# Tuning a minibinder against a SpoIIE family phosphatase

The target is a SpoIIE family protein phosphatase from Euryarchaeota, possibly just one domain of it. Its binding site is built mostly from loops, with some helix and strand, and mixes charged, polar and hydrophobic groups.

Target sequence: MKFGTASRPVSGKYNGDMYIIKEFNHKVLISVIDGLGHGKRAAVASSRCIKSIEEHYKEELAEILKHCDNDIRKTSGVVIGIISIDIEHSTISFAGVGNISARLVGKNPTHFISRDGIVGYNFPEIKEYTYPYTKGDTILMHSDGISSGVVEYPLLKIKSQDVEATASEILRLYGRDNDDATVIVAR

Starting minibinder, 89 residues: MKKKNKEKIREFLKSLSKEELKSAFNIVYKIMKRFGLDAEPEEDLPPVPGVKVFLGKKIWDLLDDDDDDEEFLGFFMDLIRKEVKKRLQ

Here is the predicted structure of the unmutated complex.
């Protein structure tokens, strides 16, 4: 599985958006995290969430999110999406809190649904949805720093396109000037 | 907190609809509970559905890098309570 990533802060050196990709036991975990606030405050929340995921990424998605909620108390909180791909069983699962966008792109598109809330102080009941996954399907994940117009980007549907170049181009074309911005393209 | 930051908070609260003001109260109340701060319940306020992510983001965006989180939350809650009494009673 190939991954393209692009991320940049709105300004300065602290990025409140973070991401993590783990490959293990014929599974892939992909997460985008958006810390609330800006600058260092947002980066602290996201960094603690990343640390929590590093310690628990092999667990079920709902349990990973519960750990994050406990581990980022006394921060500004985060919004988060987590995808788990089981390559052996050809499935994709998603769980999210807030407004991270996640979708399968192509012939049979799927838009994954998050629950309203903010991890850290408003933790909802988690719903995990599982769908068929075919090797080579395009996955798009992004923070709200990427414009929703990205779904019209023509090269998303072209499986021969380099995912690293695609992620960089998406950030350039659809990254908003007033927010931290992060995109992951996986195939 | 700096005088200009206090004025930004007042302007933000005055810009909210009645429903948004209730939601902002709920957000700050929940944050203060997680920080272990004294967040006196407002039993005369009806429950509001959910926490709106966009309001949570806007509230935290009011803080400068050198602001103290707990001082901010306390001041914000005091102003929310005053605005609630003024507009909802």
């Amino acid at each position: 599985m190939k991954f393209g990533t692009a991320s940049r802060p709105v300004s300065g050196k602290y990025n409140g958006d973070m991401y993590i990709i783990k490959e293990f036991n014929h599974k892939v975990l992909i997460s985008v995290i958006d810390g609330l606030g800006h600058g260092k405050r947002a980066a602290v929340a996201s960094s603690r969430c990343i640390k929590s995921i590093e310690e628990h990424y092999k667990e079920e998605l709902a349990e990973i999110l519960k750990h994050c909620d406990n581990d980022i108390r006394k921060t500004s909180g985060v919004v988060i999406g987590i995808i788990s791909i089981d390559i052996e069983h050809s499935t994709i699962s998603f769980a999210g809190v807030g407004n991270i966008s996640a979708r399968l792109v192509g012939k049979n598109p799927t838009h994954f649904i998050s629950r309203d809330g903010i991890v850290g102080y408003n933790f909802p009941e988690i719903k995990e949805y599982t769908y068929p996954y075919t090797k080579g399907d395009t996955i798009l994940m992004h923070s709200d720093g990427i414009s929703s117009g990205v779904v019209e980007y023509p090269l998303l549907k072209i499986k021969s396109q380099d995912v690293e170049a695609t992620a960089s181009e998406i950030l350039r074309l659809y990254g908003r000037d007033n927010d931290d911005a992060t995109v992951i393209v996986a195939r | 907190m700096k005088k200009k930051n206090k004025e930004k908070i007042r302007e933000f609260l005055k810009s909210l609809s009645k429903e948004e003001l209730k939601s902002a109260f709920n957000i700050v109340y929940k944050i203060m509970k997680r920080f272990g701060l004294d967040a006196e319940p407002e039993e005369d306020l009806p429950p509001v559905p959910g926490v709106k992510v966009f309001l949570g983001k806007k509230i935290w965006d009011l803080l400068d890098d050198d602001d103290d989180d707990e001082e901010f939350l306390g001041f914000f809650m005091d102003l929310i309570r005053k605005e609630v009494k003024k507009r909802l009673q």

All structures and binding outcomes here are computed estimates, and none has been measured. Each variant is built on and compared with the best design so far, called the template. Changes always refer to binder residues.

## 1. Lys57Tyr/Asp61Leu/Asp69Trp

Lys57Tyr/Asp61Leu/Asp69Trp is predicted to bind far more loosely than the template. Originally, Lys57 in helix 3 forms salt bridges with target Asp34 and Asp144, and Asp61 grazes target Gly37 and His38. The binder's Asp69, in helix 4, pairs with target Arg41.

The variant has no reliable modelled pose. Losing charge pairs at two places is a plausible cause, but no single change can be blamed.

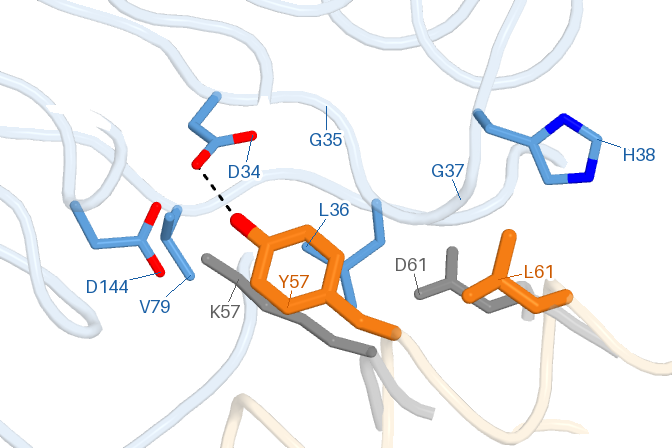
Lys57Tyr and Asp61Leu near target Asp34, Leu36, His38 and Asp144, with old side chains gray, new ones orange and target residues blue. Only one of the repeated predictions is pictured each time, with dashes for its possible hydrogen bonds; the text counts only contacts that most of the models share.

## 2. Asn26Asp/Asp44Asn/Leu63Asn

Asn26Asp/Asp44Asn/Leu63Asn greatly weakens predicted binding, and again no dependable pose emerges. Of the original residues, only Leu63 steadily touches the target, resting against its Arg41 from a loop. A polar asparagine may suit the arginine's hydrocarbon stem poorly, though the other two changes could matter through the binder's fold.

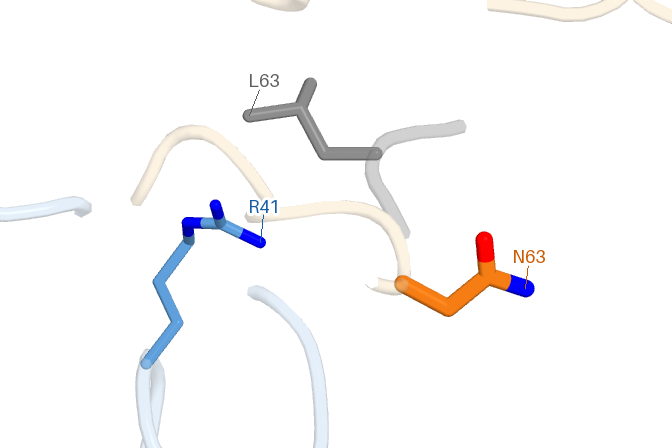
Leu63Asn beside target Arg41, with the variant laid onto the earlier design's pose.

## 3. Asp61Glu

The Asp61Glu variant's predicted binding roughly matches the template's. The longer side chain packs against target Gly37 and His38, which aspartate only brushes, and there is a backbone hydrogen bond to His38. Binder Asp65 also bonds to the backbone of target Lys40. These extra contacts bring no clear benefit, so Asp61 stays.

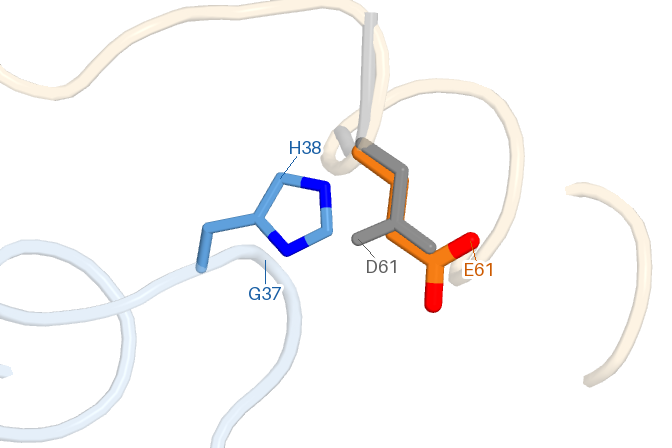
Asp61Glu next to target Gly37 and His38.

## 4. Val53Thr

Applied to this binder, Val53Thr is predicted to improve binding. Valine, in helix 3, leans on target Val79. Threonine instead packs against target Gly98 and Asn99, and hydrogen bonds to target Asp116 and the backbone of Gly117. The backbones of binder residues 51 to 53 also bond to Asp116.

Threonine keeps valine's branched shape while adding a hydroxyl, which probably lets this stretch settle against the polar target loop. This variant becomes the template.

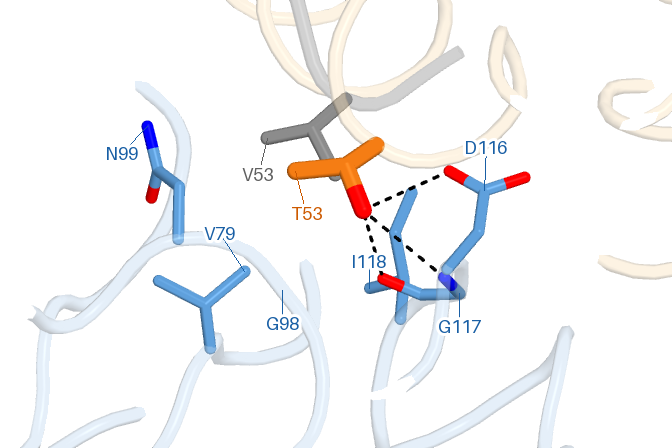
Val53Thr among target Val79, Gly98, Asn99, Asp116 and Gly117.

## 5. Phe35Ala

Phe35Ala appears detrimental to modelled binding. The phenylalanine ring in helix 2 lies against target Lys74 and Thr75, whereas alanine makes no lasting contact. Binder Lys57 also loses its packing against target Val79. A methyl group is presumably too small to cover this patch, and Phe35 is kept.

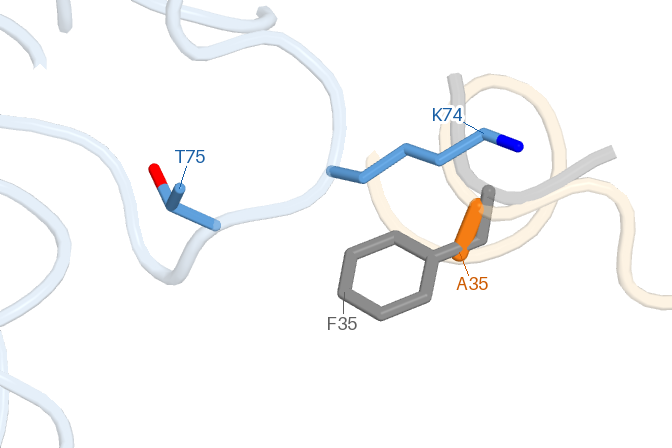
Phe35Ala by target Lys74 and Thr75.

## 6. Arg34Lys

Arg34Lys probably binds far more loosely than the template, by the prediction. Arg34, in helix 2, forms a salt bridge with target Asp69 and bonds to the backbones of that residue and Gly120. It also packs against target Arg73, Gly120 and Tyr121.

Lysine bonds to the backbones of target Arg73, Thr75 and Gly120 and still touches Tyr121, but the salt bridge is gone. Binder Gly50 and Val51 lose their bonds to target Asp116 too. Positive charge alone seems insufficient without arginine's reach and flat, multi-donor tip.

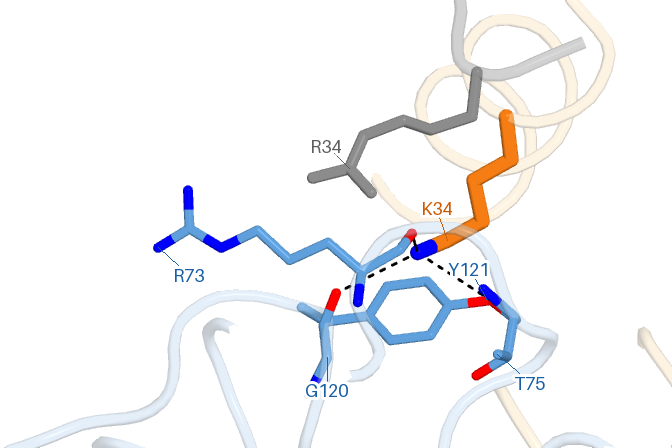
Arg34Lys with target Arg73, Thr75, Gly120 and Tyr121, the old binder laid onto the new pose.

## 7. Lys57His/Asp65Ala/Asp69Asn

Lys57His/Asp65Ala/Asp69Asn sharply weakens computed binding. Histidine retains Lys57's contact with target Leu36 and its hydrogen bond to Asn99, but loses both salt bridges and the Val79 packing. Asn69 no longer engages target Arg41, and Ala65 gives up a marginal contact with His38 and Arg41.

The same charge pairs are removed as in variant 1, here with milder replacements. That suggests they matter, without showing which matters most.

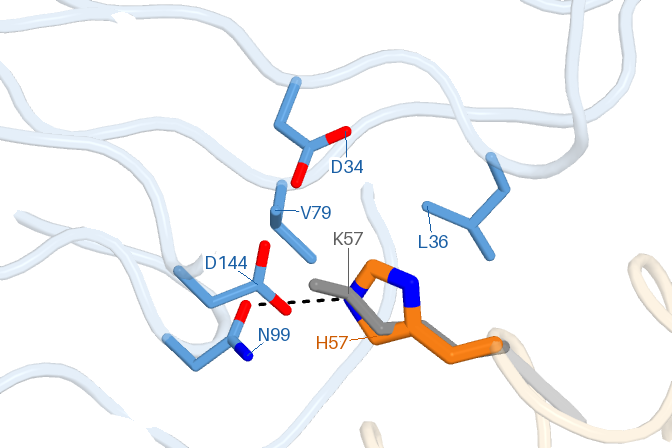
Lys57His near target Asp34, Leu36, Val79, Asn99 and Asp144.

## 8. Ile31Glu

The Ile31Glu variant's predicted binding falls far below the template's. Ile31, in helix 2, packs against target Tyr121, while the glutamate version cannot be placed on the target with confidence. The likely cost is putting a carboxylate in a sheltered, nonpolar contact where it has little access to water.

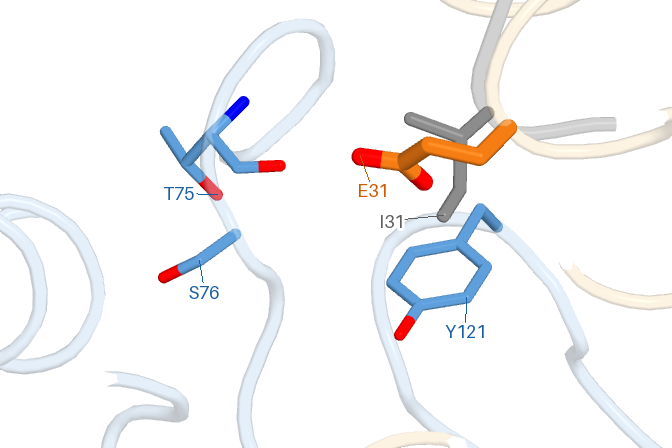
Ile31Glu near target Thr75, Ser76 and Tyr121.

## 9. Lys30Ile

In this binder, Lys30Ile is predicted to harm binding. Both side chains pack against target Tyr121 from helix 2, so the local contact explains little. Further away, binder Val51 gains contact with target Ile118, but residues 50 to 52 all lose their backbone bonds to target Asp116. The branched side chain may shift how the binder sits, so Lys30 stays.

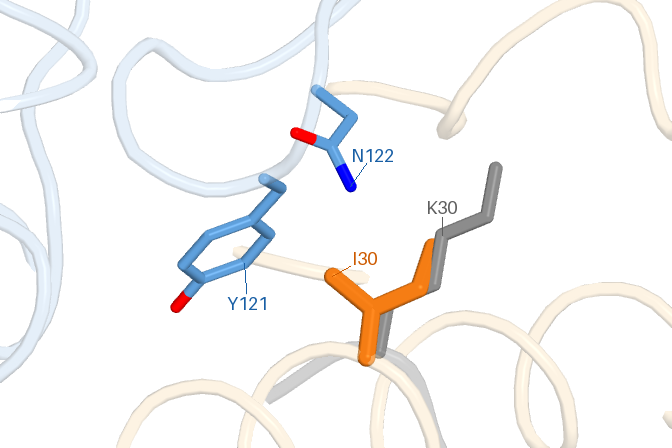
Lys30Ile beside target Tyr121 and Asn122.

## 10. Lys52Ala

Lys52Ala appears beneficial to predicted binding. Lys52, at the start of helix 3, packs against target Asp116 and Asn122. Alanine drops that packing and keeps the backbone hydrogen bond to Asp116.

No new contact accounts for the gain. Alanine may stabilize the helix, or avoid the cost of pinning down a flexible side chain. The change joins Thr53 in the template.

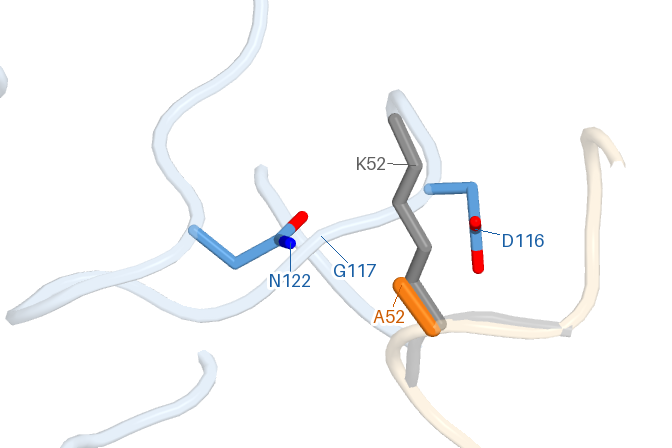
Lys52Ala near target Asp116, Gly117 and Asn122.

## 11. Gly50Asp

Gly50Asp is expected to bind more loosely than the template. Gly50, in the loop before helix 3, makes a backbone hydrogen bond to target Asp116. Aspartate loses that bond and brings a second negative charge close to Asp116. Repulsion is the likely reason, perhaps along with the loss of glycine's backbone freedom.

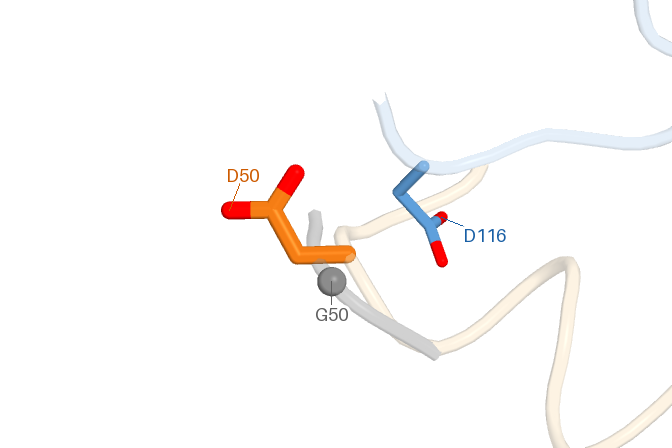
Gly50Asp next to target Asp116.

## 12. Glu43Asn/Trp60Phe/Arg81Leu

Glu43Asn/Trp60Phe/Arg81Leu greatly weakens modelled binding. Positions 43 and 81 have no stable target contact before or after. Trp60, in helix 3, packs against target Leu36, Arg41 and Ser76, and hydrogen bonds to Tyr121 and the Ser76 backbone.

Phenylalanine touches Leu36, Ser76 and Tyr121, but loses Arg41 and both hydrogen bonds. Binder Lys30 and Lys57 also shed some packing. The smaller ring, which lacks an NH, is the leading suspect, although this variant does not isolate it.

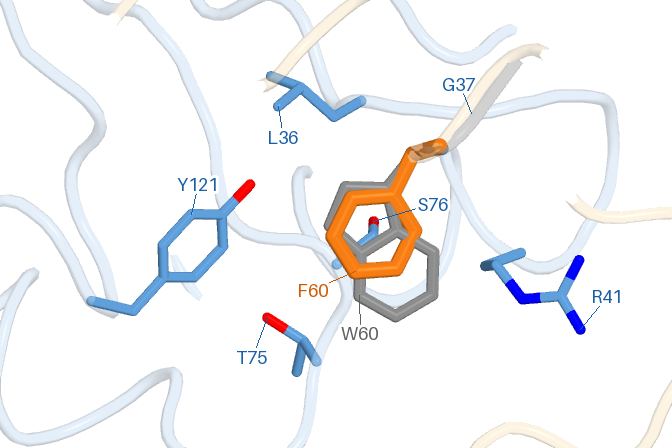
Trp60Phe among target Leu36, Arg41, Ser76 and Tyr121.

## 13. Thr53Ser

The Thr53Ser variant is predicted to underperform the template. Serine keeps both hydrogen bonds to target Asp116, but loses the packing against Gly98 and Asn99 and the bond to Gly117. Threonine's methyl group probably fills space and helps orient the hydroxyl.

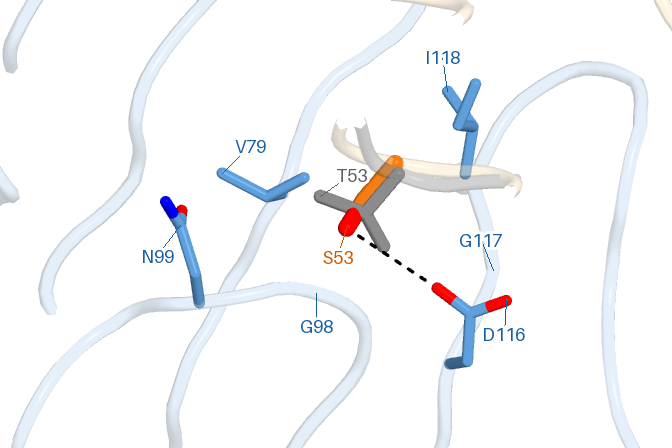
Thr53Ser near target Gly98, Asn99, Asp116 and Gly117.

## 14. Thr53Gln

Thr53Gln is also predicted to be detrimental to binding. Glutamine preserves the Gly98 and Asn99 packing and the backbone bond to target Asp116, and adds a bond to Asn99. However, the side-chain bonds to Asp116 and Gly117 disappear. Taken with valine and serine, this suggests the position needs both a short-reach hydroxyl and some packing bulk.

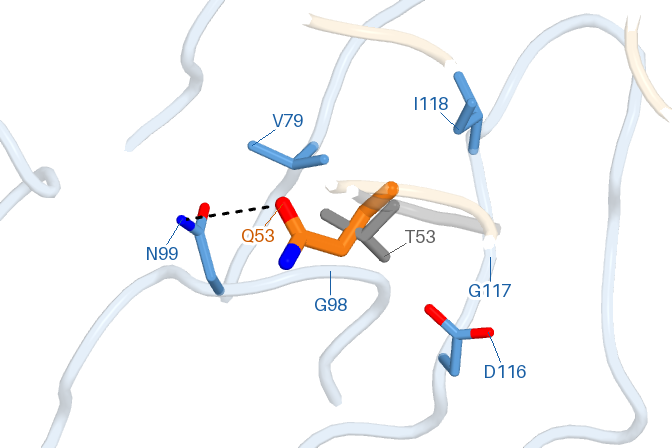
Thr53Gln near target Gly98, Asn99, Asp116 and Gly117.

## 15. Ile31Ala/Pro46Ile/Leu63Ile

Ile31Ala/Pro46Ile/Leu63Ile appears beneficial to computed binding. Ala31 still touches target Tyr121, Ile63 takes over leucine's packing against target Arg41, and loop position 46 has no steady target contact either way. Binder Asp61 loses a backbone bond to target His38.

The contacts do not explain the gain, and none of the three changes can take the credit alone. All are carried forward.

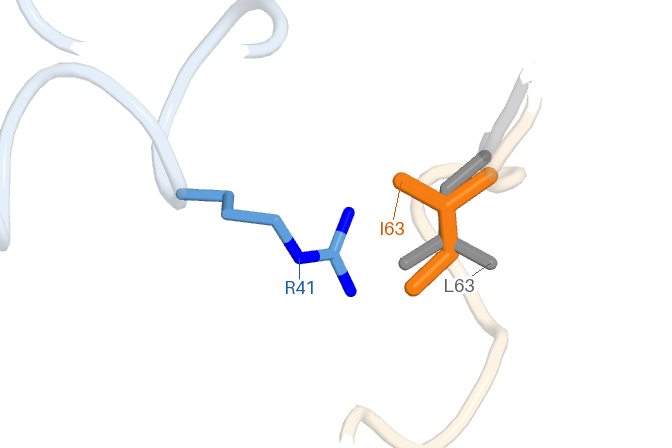
Leu63Ile beside target Arg41.

## The best design

Variant 15 is the best overall, carrying Ile31Ala/Pro46Ile/Lys52Ala/Val53Thr/Leu63Ile. It is predicted to bind far better than the starting design, with a confidently modelled interface.

Final sequence: MKKKNKEKIREFLKSLSKEELKSAFNIVYKAMKRFGLDAEPEEDLIPVPGVATFLGKKIWDLIDDDDDDEEFLGFFMDLIRKEVKKRLQ

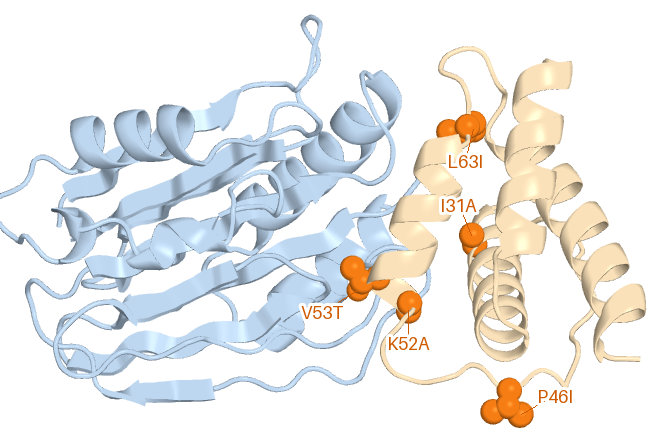
The final complex, with the target pale blue, the binder pale orange and side chains that differ from the start as orange spheres.

## What this target wants

Along binder helix 2, the predictions favor arginine at 34 to reach target Asp69, and a bulky ring at 35 against target Lys74 and Thr75. Beside target Tyr121, they favor lysine over isoleucine at 30 and a nonpolar residue at 31, where alanine suffices in the final design and glutamate should be avoided.

At target Asp116, they favor backbone hydrogen bonds from binder residues 50 to 53, with glycine at 50, alanine at 52 and threonine at 53. Avoid negative charge at 50, and prefer threonine to valine, serine or glutamine at 53.

The remaining preferences rest on combined changes and are less certain. The predictions favor Lys57 facing target Asp34 and Asp144, and Trp60 for both packing and hydrogen bonding. Around target Arg41, they favor an aliphatic residue at binder position 63 and aspartate at 69. Variants that remove these features are all predicted to bind much more weakly.